# Side-chain replacements in a nanobody designed against a YdhG-like domain-containing protein

The starting design was a 113-residue nanobody (VHH) set against a largely helical face of a YdhG-like domain-containing protein. All structures and binding effects described here came from a structure prediction model and are presumably reasonable estimates, but none was measured. Residues are numbered sequentially along each chain, not by an antibody scheme.

Target sequence: MDKGGINNPEENKSASMQIDKIIKEERTWKGEILIKIRKVINETDPRIYEEVKWKKPSNPAGIPVWSYNGIICFGNILKNSVRLTFPKGVKVVDQDGLFNSRMDSKTVRAVDYFENDTIDEKKLTSVILQIIDMNEKNALKKK

Starting nanobody: DVQLQASGGGSVQAGGSLRLSCVASQNISNFLAMGWYRQVPGSQRERVALILGDTKFYAGSVEGRFTISRDNAKNSIYLQMNNLKPEDSAVYYCRAYLNRWYWGQGTQVTVSS

This is the structural model for those sequences.
Amino acid sequence: MDKGGINNPEENKSASMQIDKIIKEERTWKGEILIKIRKVINETDPRIYEEVKWKKPSNPAGIPVWSYNGIICFGNILKNSVRLTFPKGVKVVDQDGLFNSRMDSKTVRAVDYFENDTIDEKKLTSVILQIIDMNEKNALKKK
Amino acid sequence: DVQLQASGGGSVQAGGSLRLSCVASQNISNFLAMGWYRQVPGSQRERVALILGDTKFYAGSVEGRFTISRDNAKNSIYLQMNNLKPEDSAVYYCRAYLNRWYWGQGTQVTVSS
């Protein structure tokens, strides 16, 4: 059961440096997309912290994760896209249609970004703000 | 660029009330989000209350005691703070999103026991 990351300043700095390396080593438009997504996410709330999760032989660098009282979203580099996945995406009010992937999942939603896509910062910000509220409310129930 | 001017802070006894105001330099009807954050020394700024579209969110520690509101005609948002507690003492900042995030300068709230 993944309850999200523990907020440890030294571990968070290491995760952010690992994400810097992932982006730097991605020498395509996907790296640019990740930079823009990361900026929007981190600017949404000062309490958001970065993690790197799910390191495995096929992806030894792992996957960037953004968290506050649990996972908000994570970013996969895929063959033809950068996918930002929201584990609680089904619960989000997405009035203007940010999500375009994982639409048949019972819990998850995602955004696939393709080459030449722009980041819709308002829609992304709205989704992140809602998930922060859900995560904060859930943390209070567990106290 | 958007400028946010916060006011209404001060000192009150526990159980008292204060009303914070935040005036924006631009028409707030188009803002995605507006809200209040607070900070005690040595801590990160934490969200207190937020209006996102037509939906209001509150931190659990203030729910039922604080009310956020907006007045588009006055380009203002407000935080009505009732039944104040010493732990509500902090610098309060308004924050808004139009094309990016903007912070106002802080206003001090001090609640004595």

The nanobody lay along the target's helical stretch from Glu121 to Leu140. Its Leu32 (CDR1) and Tyr97 (CDR3) rested on target Lys122 and Thr125. In CDR2, Leu50 and Leu52 covered target Leu129, Phe57 leaned on Asp133, and the backbone of Tyr58 hydrogen-bonded to Lys137. Framework Arg47 formed salt bridges with target Asp133 and Glu136, although it also lay near the target's own, like-charged Arg47.

A neighbouring patch of the target comprised Glu43, Thr44 and the loop that follows them. There, CDR3 Arg95 hydrogen-bonded to the backbone of Glu43 and Thr44, while framework Gln44 and Trp103 engaged Pro46. The nanobody's Trp101 spanned both patches, touching Glu43, Thr44, Thr125 and Leu129.

## 1. Asn99Gln

The Asn99Gln replacement in CDR3 was predicted to weaken binding greatly relative to the starting design. Asn99 had only grazed target Glu121, yet lengthening its amide side chain by one methylene left the model unable to place the nanobody reliably. So slight a contact does not explain the loss.

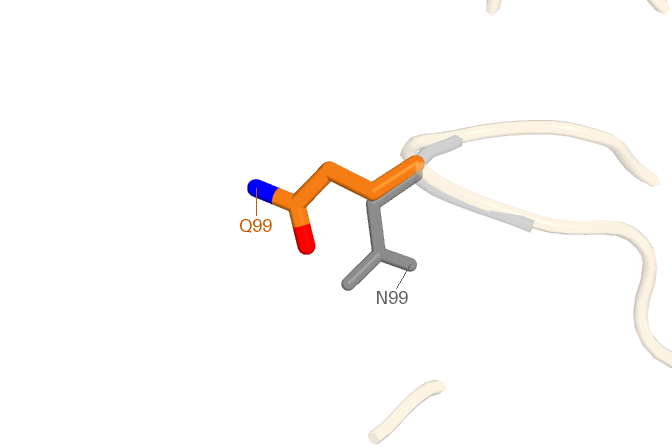
Asn99Gln laid onto the earlier design's pose, with the old side chain gray and the new one orange; target residues, blue in the close-ups, are too distant to be drawn here. Only one of the repeated predictions is pictured each time, with dashes for its possible hydrogen bonds; the description keeps to bonds found in a majority of the models.

## 2. Asn99Leu

With Asn99Leu, computed binding went down sharply. Leucine is close to asparagine in size but cannot hydrogen-bond through its side chain, and this mutant had no dependable docked arrangement. Since polar and nonpolar replacements fared alike, the starting CDR3 loop may have been sensitive to change here for reasons that its light touch on target Glu121 did not reveal.

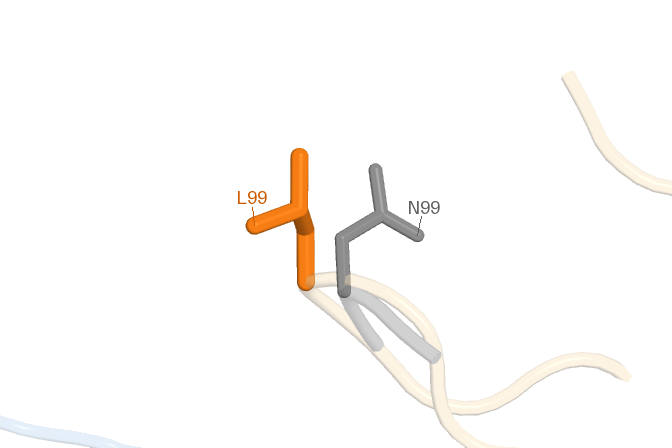
Close-up of Asn99Leu, with no target residue near enough to be drawn.

## 3. Arg95Ser

The CDR3 mutant Arg95Ser was far less likely to bind, by the model. Arginine had reached the backbone of target Glu43 and Thr44 at the end of a helix, where free carbonyl groups commonly welcome a positively charged hydrogen-bond donor. Serine is neutral and much shorter, so the loss of this anchor probably explains why no convincing complex emerged.

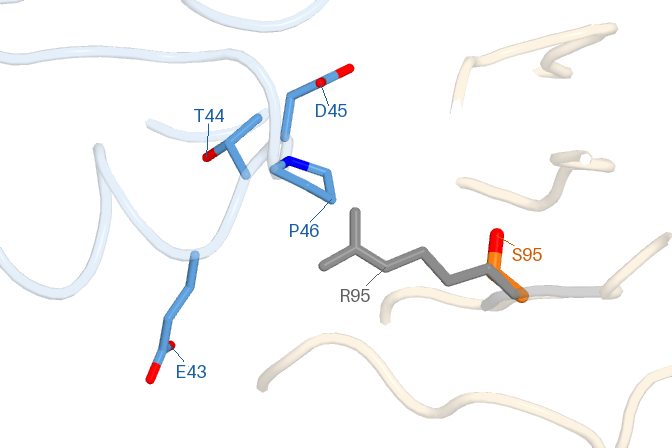
Arg95Ser laid onto the earlier design's pose, beside target Glu43, Thr44, Asp45 and Pro46.

## 4. Ala33Ile

Ala33Ile, in CDR1, was expected to reduce affinity severely. The alanine methyl group had just reached target Leu129, and with isoleucine the nanobody's placement became uncertain. A larger hydrophobic group can improve packing only where there is room, and this branched one may have crowded the residues already gathered around Leu129.

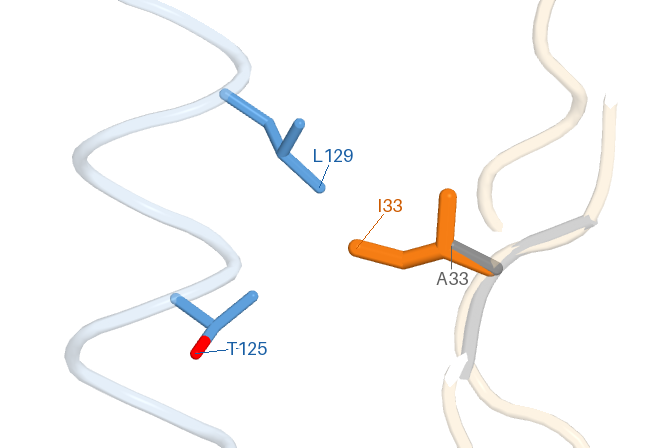
Ala33Ile laid onto the earlier design's pose, with target Thr125 and Leu129.

## 5. Tyr97Thr

Computed binding fell steeply with Tyr97Thr in CDR3. The tyrosine ring had lain against target Lys122 and Thr125, offering a broad face suited to their nonpolar portions. Threonine retains a hydroxyl but has neither that surface nor that reach, a likely reason why the model found no trustworthy binding position.

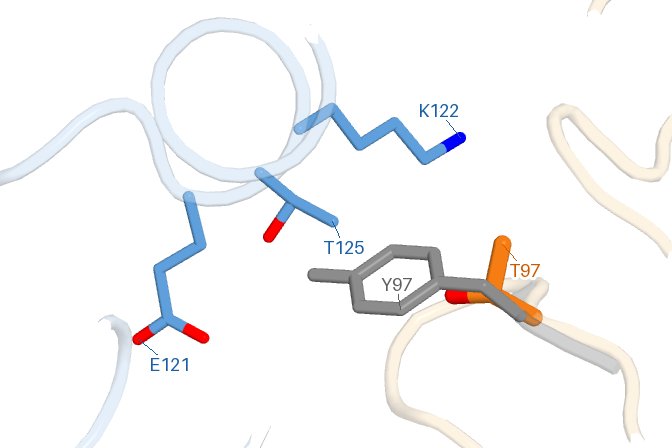
Tyr97Thr laid onto the earlier design's pose, near target Glu121, Lys122 and Thr125.

## 6. Leu50Val

A large weakening of binding was predicted for Leu50Val in CDR2. Leu50 had made a hydrophobic contact with target Leu129, whereas the mutant could not be docked with confidence. Valine is also hydrophobic, but it is shorter and branches nearer the backbone, which suggests that shape mattered here as well as chemical class.

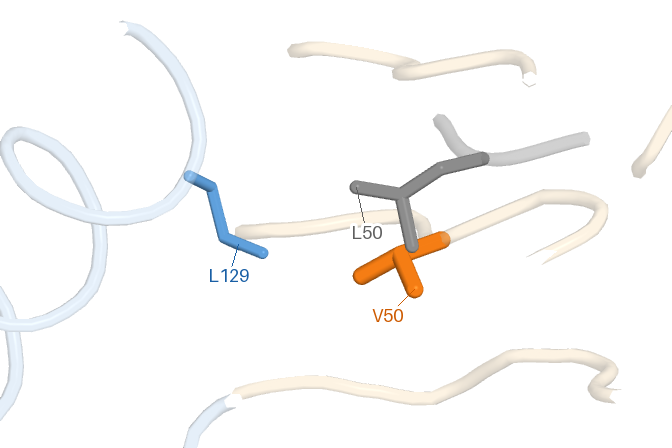
Close-up of Leu50Val with target Leu129.

## 7. Tyr97Asp

By the model, Tyr97Asp made the nanobody much less likely to bind. No well-defined complex remained once the ring resting on target Lys122 and Thr125 was gone. Aspartate could in principle pair with the lysine, but it would also bring negative charge near target Glu121. Together with the threonine mutant, this pointed to a need for tyrosine's size and packing surface.

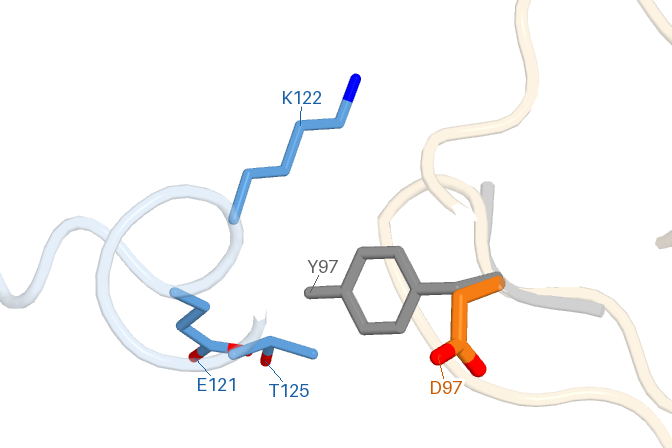
Tyr97Asp laid onto the earlier design's pose, alongside target Glu121, Lys122 and Thr125.

## 8. Leu32Gly

The CDR1 replacement Leu32Gly was predicted to weaken binding substantially. Leucine had covered part of target Lys122 and Thr125, and without it the model did not settle on an interface. Glycine removes the side chain entirely and makes the backbone more flexible, and either effect could have contributed.

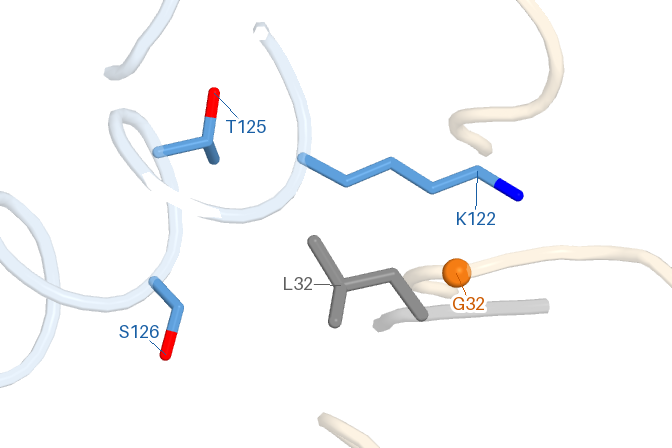
Close-up of Leu32Gly with target Lys122, Thr125 and Ser126.

## 9. Ala59Val

For Ala59Val in CDR2, computed binding dropped far below that of the starting design, which remained the best design so far. Ala59 had brushed target Glu136, and the valine mutant lacked a credible bound position. Extra nonpolar bulk beside a carboxylate may have been unfavorable, but the marginal contact hardly accounts for the size of the effect.

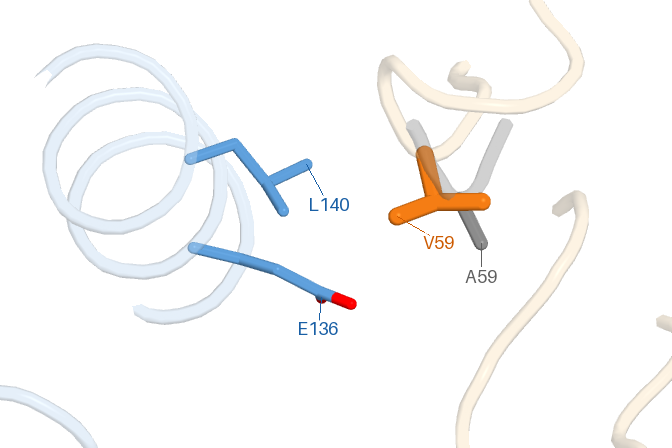
Close-up of Ala59Val with target Glu136 and Leu140.

## 10. Leu32Tyr

Leu32Tyr was predicted to strengthen binding, and this mutant became the best design so far. Where leucine had rested on target Lys122 and Thr125, tyrosine kept the packing on Lys122 and added a hydrogen bond to its backbone. The rest of the interface also adjusted. The nanobody's Tyr97 gained a hydrogen bond to target Glu121 but left Thr125, and its Trp101 lost packing against Thr44 and Leu129.

The new hydrogen bonds apparently outweighed those losses. Read alongside the glycine mutant, the result suggested that position 32 benefits from a large side chain, especially one with a polar tip.

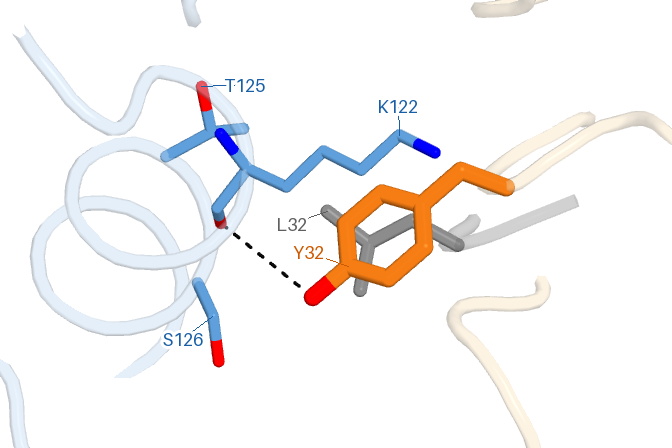
Close-up of Leu32Tyr with target Lys122, Thr125 and Ser126.

## 11. Tyr58Met

Added to the Tyr32 design, Tyr58Met in CDR2 was expected to enhance affinity greatly, and it was carried forward. In that background Tyr58 made only a glancing contact with target Lys137, and methionine made similarly faint ones with Asp133 and Lys137. These contacts do not explain the gain. A flexible side chain may have let CDR2 settle more comfortably than a rigid ring did.

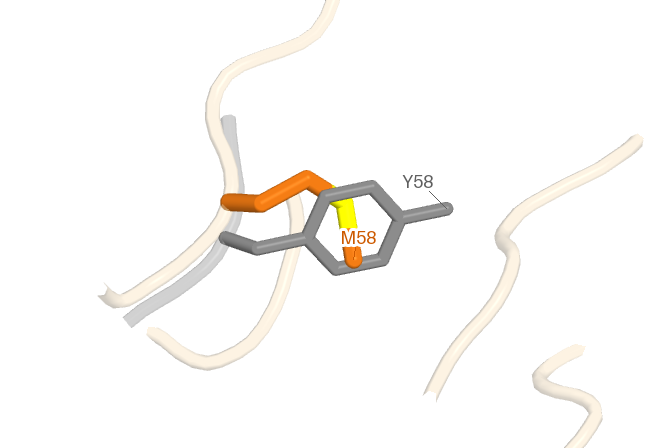
Close-up of Tyr58Met, with no target residue within drawing range.

## 12. Phe57Leu

Computed binding went up again with Phe57Leu in CDR2, so the best design so far now carried Tyr32, Leu57 and Met58. Phenylalanine had spread across target Leu129, Gln130 and Asp133, whereas leucine rested on Leu129 alone. Elsewhere, the nanobody's Tyr32 gained packing on target Ser126, its Arg47 packed against Asp133, and the backbone of Met58 hydrogen-bonded to Lys137.

Leucine thus kept the hydrophobic partner while withdrawing from the polar ones. Removing the ring may have allowed the surrounding residues to fit the helix more closely.

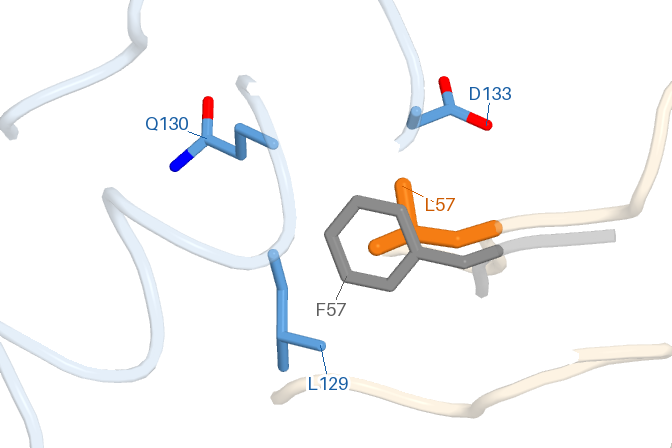
Close-up of Phe57Leu with target Leu129, Gln130 and Asp133.

## 13. Leu98Val

Leu98Val in CDR3 left predicted binding about level with the best design so far and was not retained. Both leucine and valine merely skimmed target Lys122, so shortening the side chain presumably cost little at the interface.

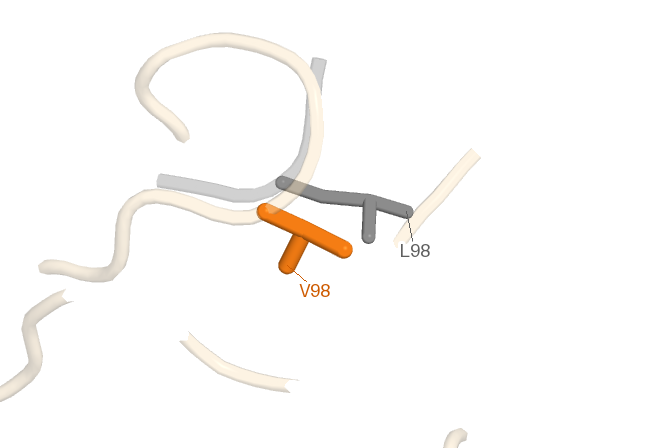
Close-up of Leu98Val, with no target residue close enough to show.

## 14. Leu50Phe

The Leu50Phe mutant was much less likely to bind, by the model, than the best design so far. Leucine's fit against target Leu129 gave way to an unresolved docking arrangement. The smaller valine had also fared badly, albeit in the starting design, so this position appeared to require leucine's particular size and shape.

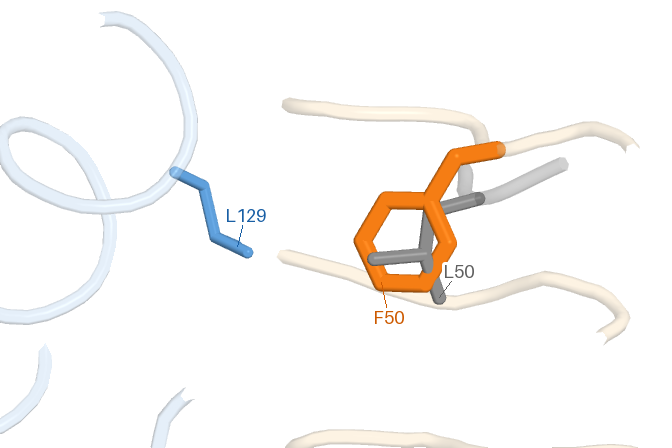
Close-up of Leu50Phe with target Leu129.

## 15. Asn99Tyr

Computed binding was essentially unchanged by Asn99Tyr, which was not carried forward. Asn99 no longer made any consistent contact with the target, and tyrosine only just reached Glu121. This tolerance contrasted with the glutamine and leucine mutants, but those had been made in the starting design. Either the improved interface was more forgiving or tyrosine suited the loop better, and these mutants could not distinguish the two.

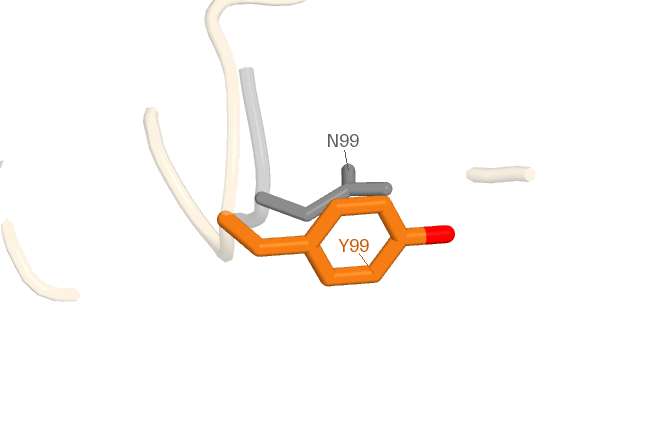
Close-up of Asn99Tyr, with no target residue near enough to appear.

## 16. Leu98Trp

Leu98Trp was expected to leave affinity about the same, and leucine was kept. The faint contact with target Lys122 disappeared, and tryptophan found no lasting partner on the target. With smaller and larger side chains both tolerated, position 98 seemed to contribute little to the interface.

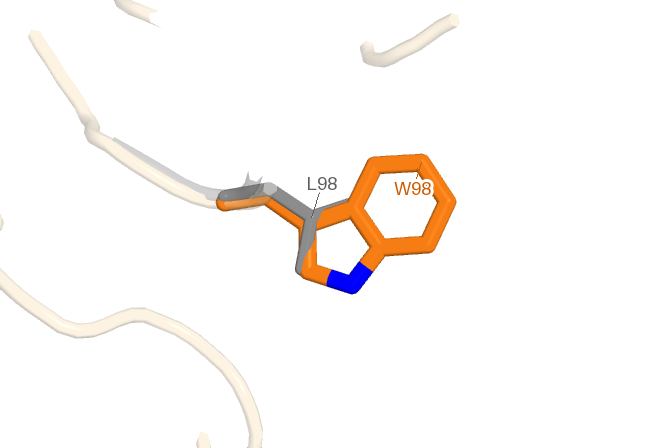
Close-up of Leu98Trp, with no target residue close enough to be drawn.

## The best design and the preferences of the target

The best design overall combined Leu32Tyr, Phe57Leu and Tyr58Met. Its interface was modelled with confidence, and it was predicted to bind far more strongly than the starting nanobody.

Final nanobody: DVQLQASGGGSVQAGGSLRLSCVASQNISNFYAMGWYRQVPGSQRERVALILGDTKLMAGSVEGRFTISRDNAKNSIYLQMNNLKPEDSAVYYCRAYLNRWYWGQGTQVTVSS

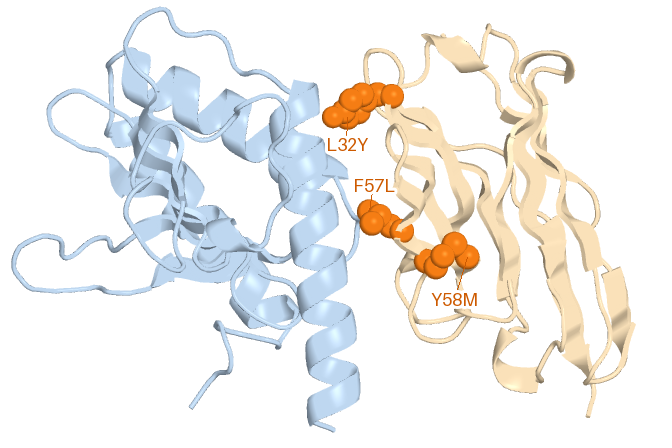
The whole final complex, with the target pale blue, the nanobody pale orange and the side chains that differ from the start shown as orange spheres.

The predictions favored a closely fitted hydrophobic cover for target Leu129, supplied by nanobody Leu50, Leu52, Leu57 and Trp101. Around target Glu121, Lys122 and Ser126, they favored tyrosines at nanobody positions 32 and 97, which provided both packing and hydrogen bonds. Arginine was preferred at position 95, where it reached the backbone of target Glu43 and Thr44. Methionine was preferred to tyrosine at position 58, although the contact with target Lys137 came from its backbone.

Several framework contacts completed the final interface but were never tested by replacement. Nanobody Arg47 formed salt bridges with target Asp133 and Glu136, and Glu63 formed one with Lys137. Nanobody Gln44, Glu46 and Trp103 met the target loop at Pro46 and Arg47.

The predictions argued against small side chains at nanobody positions 32, 95 and 97, and against either shrinking or enlarging Leu50. They also disfavored branched bulk in place of Ala33 or Ala59, at least in the starting design. Position 98 was tolerant but offered no gain, and position 99 gave no reason to move away from asparagine. Overall, the model favored leucine-sized groups against the target's Leu129 and hydrogen-bonding or charged side chains on the polar surface around it.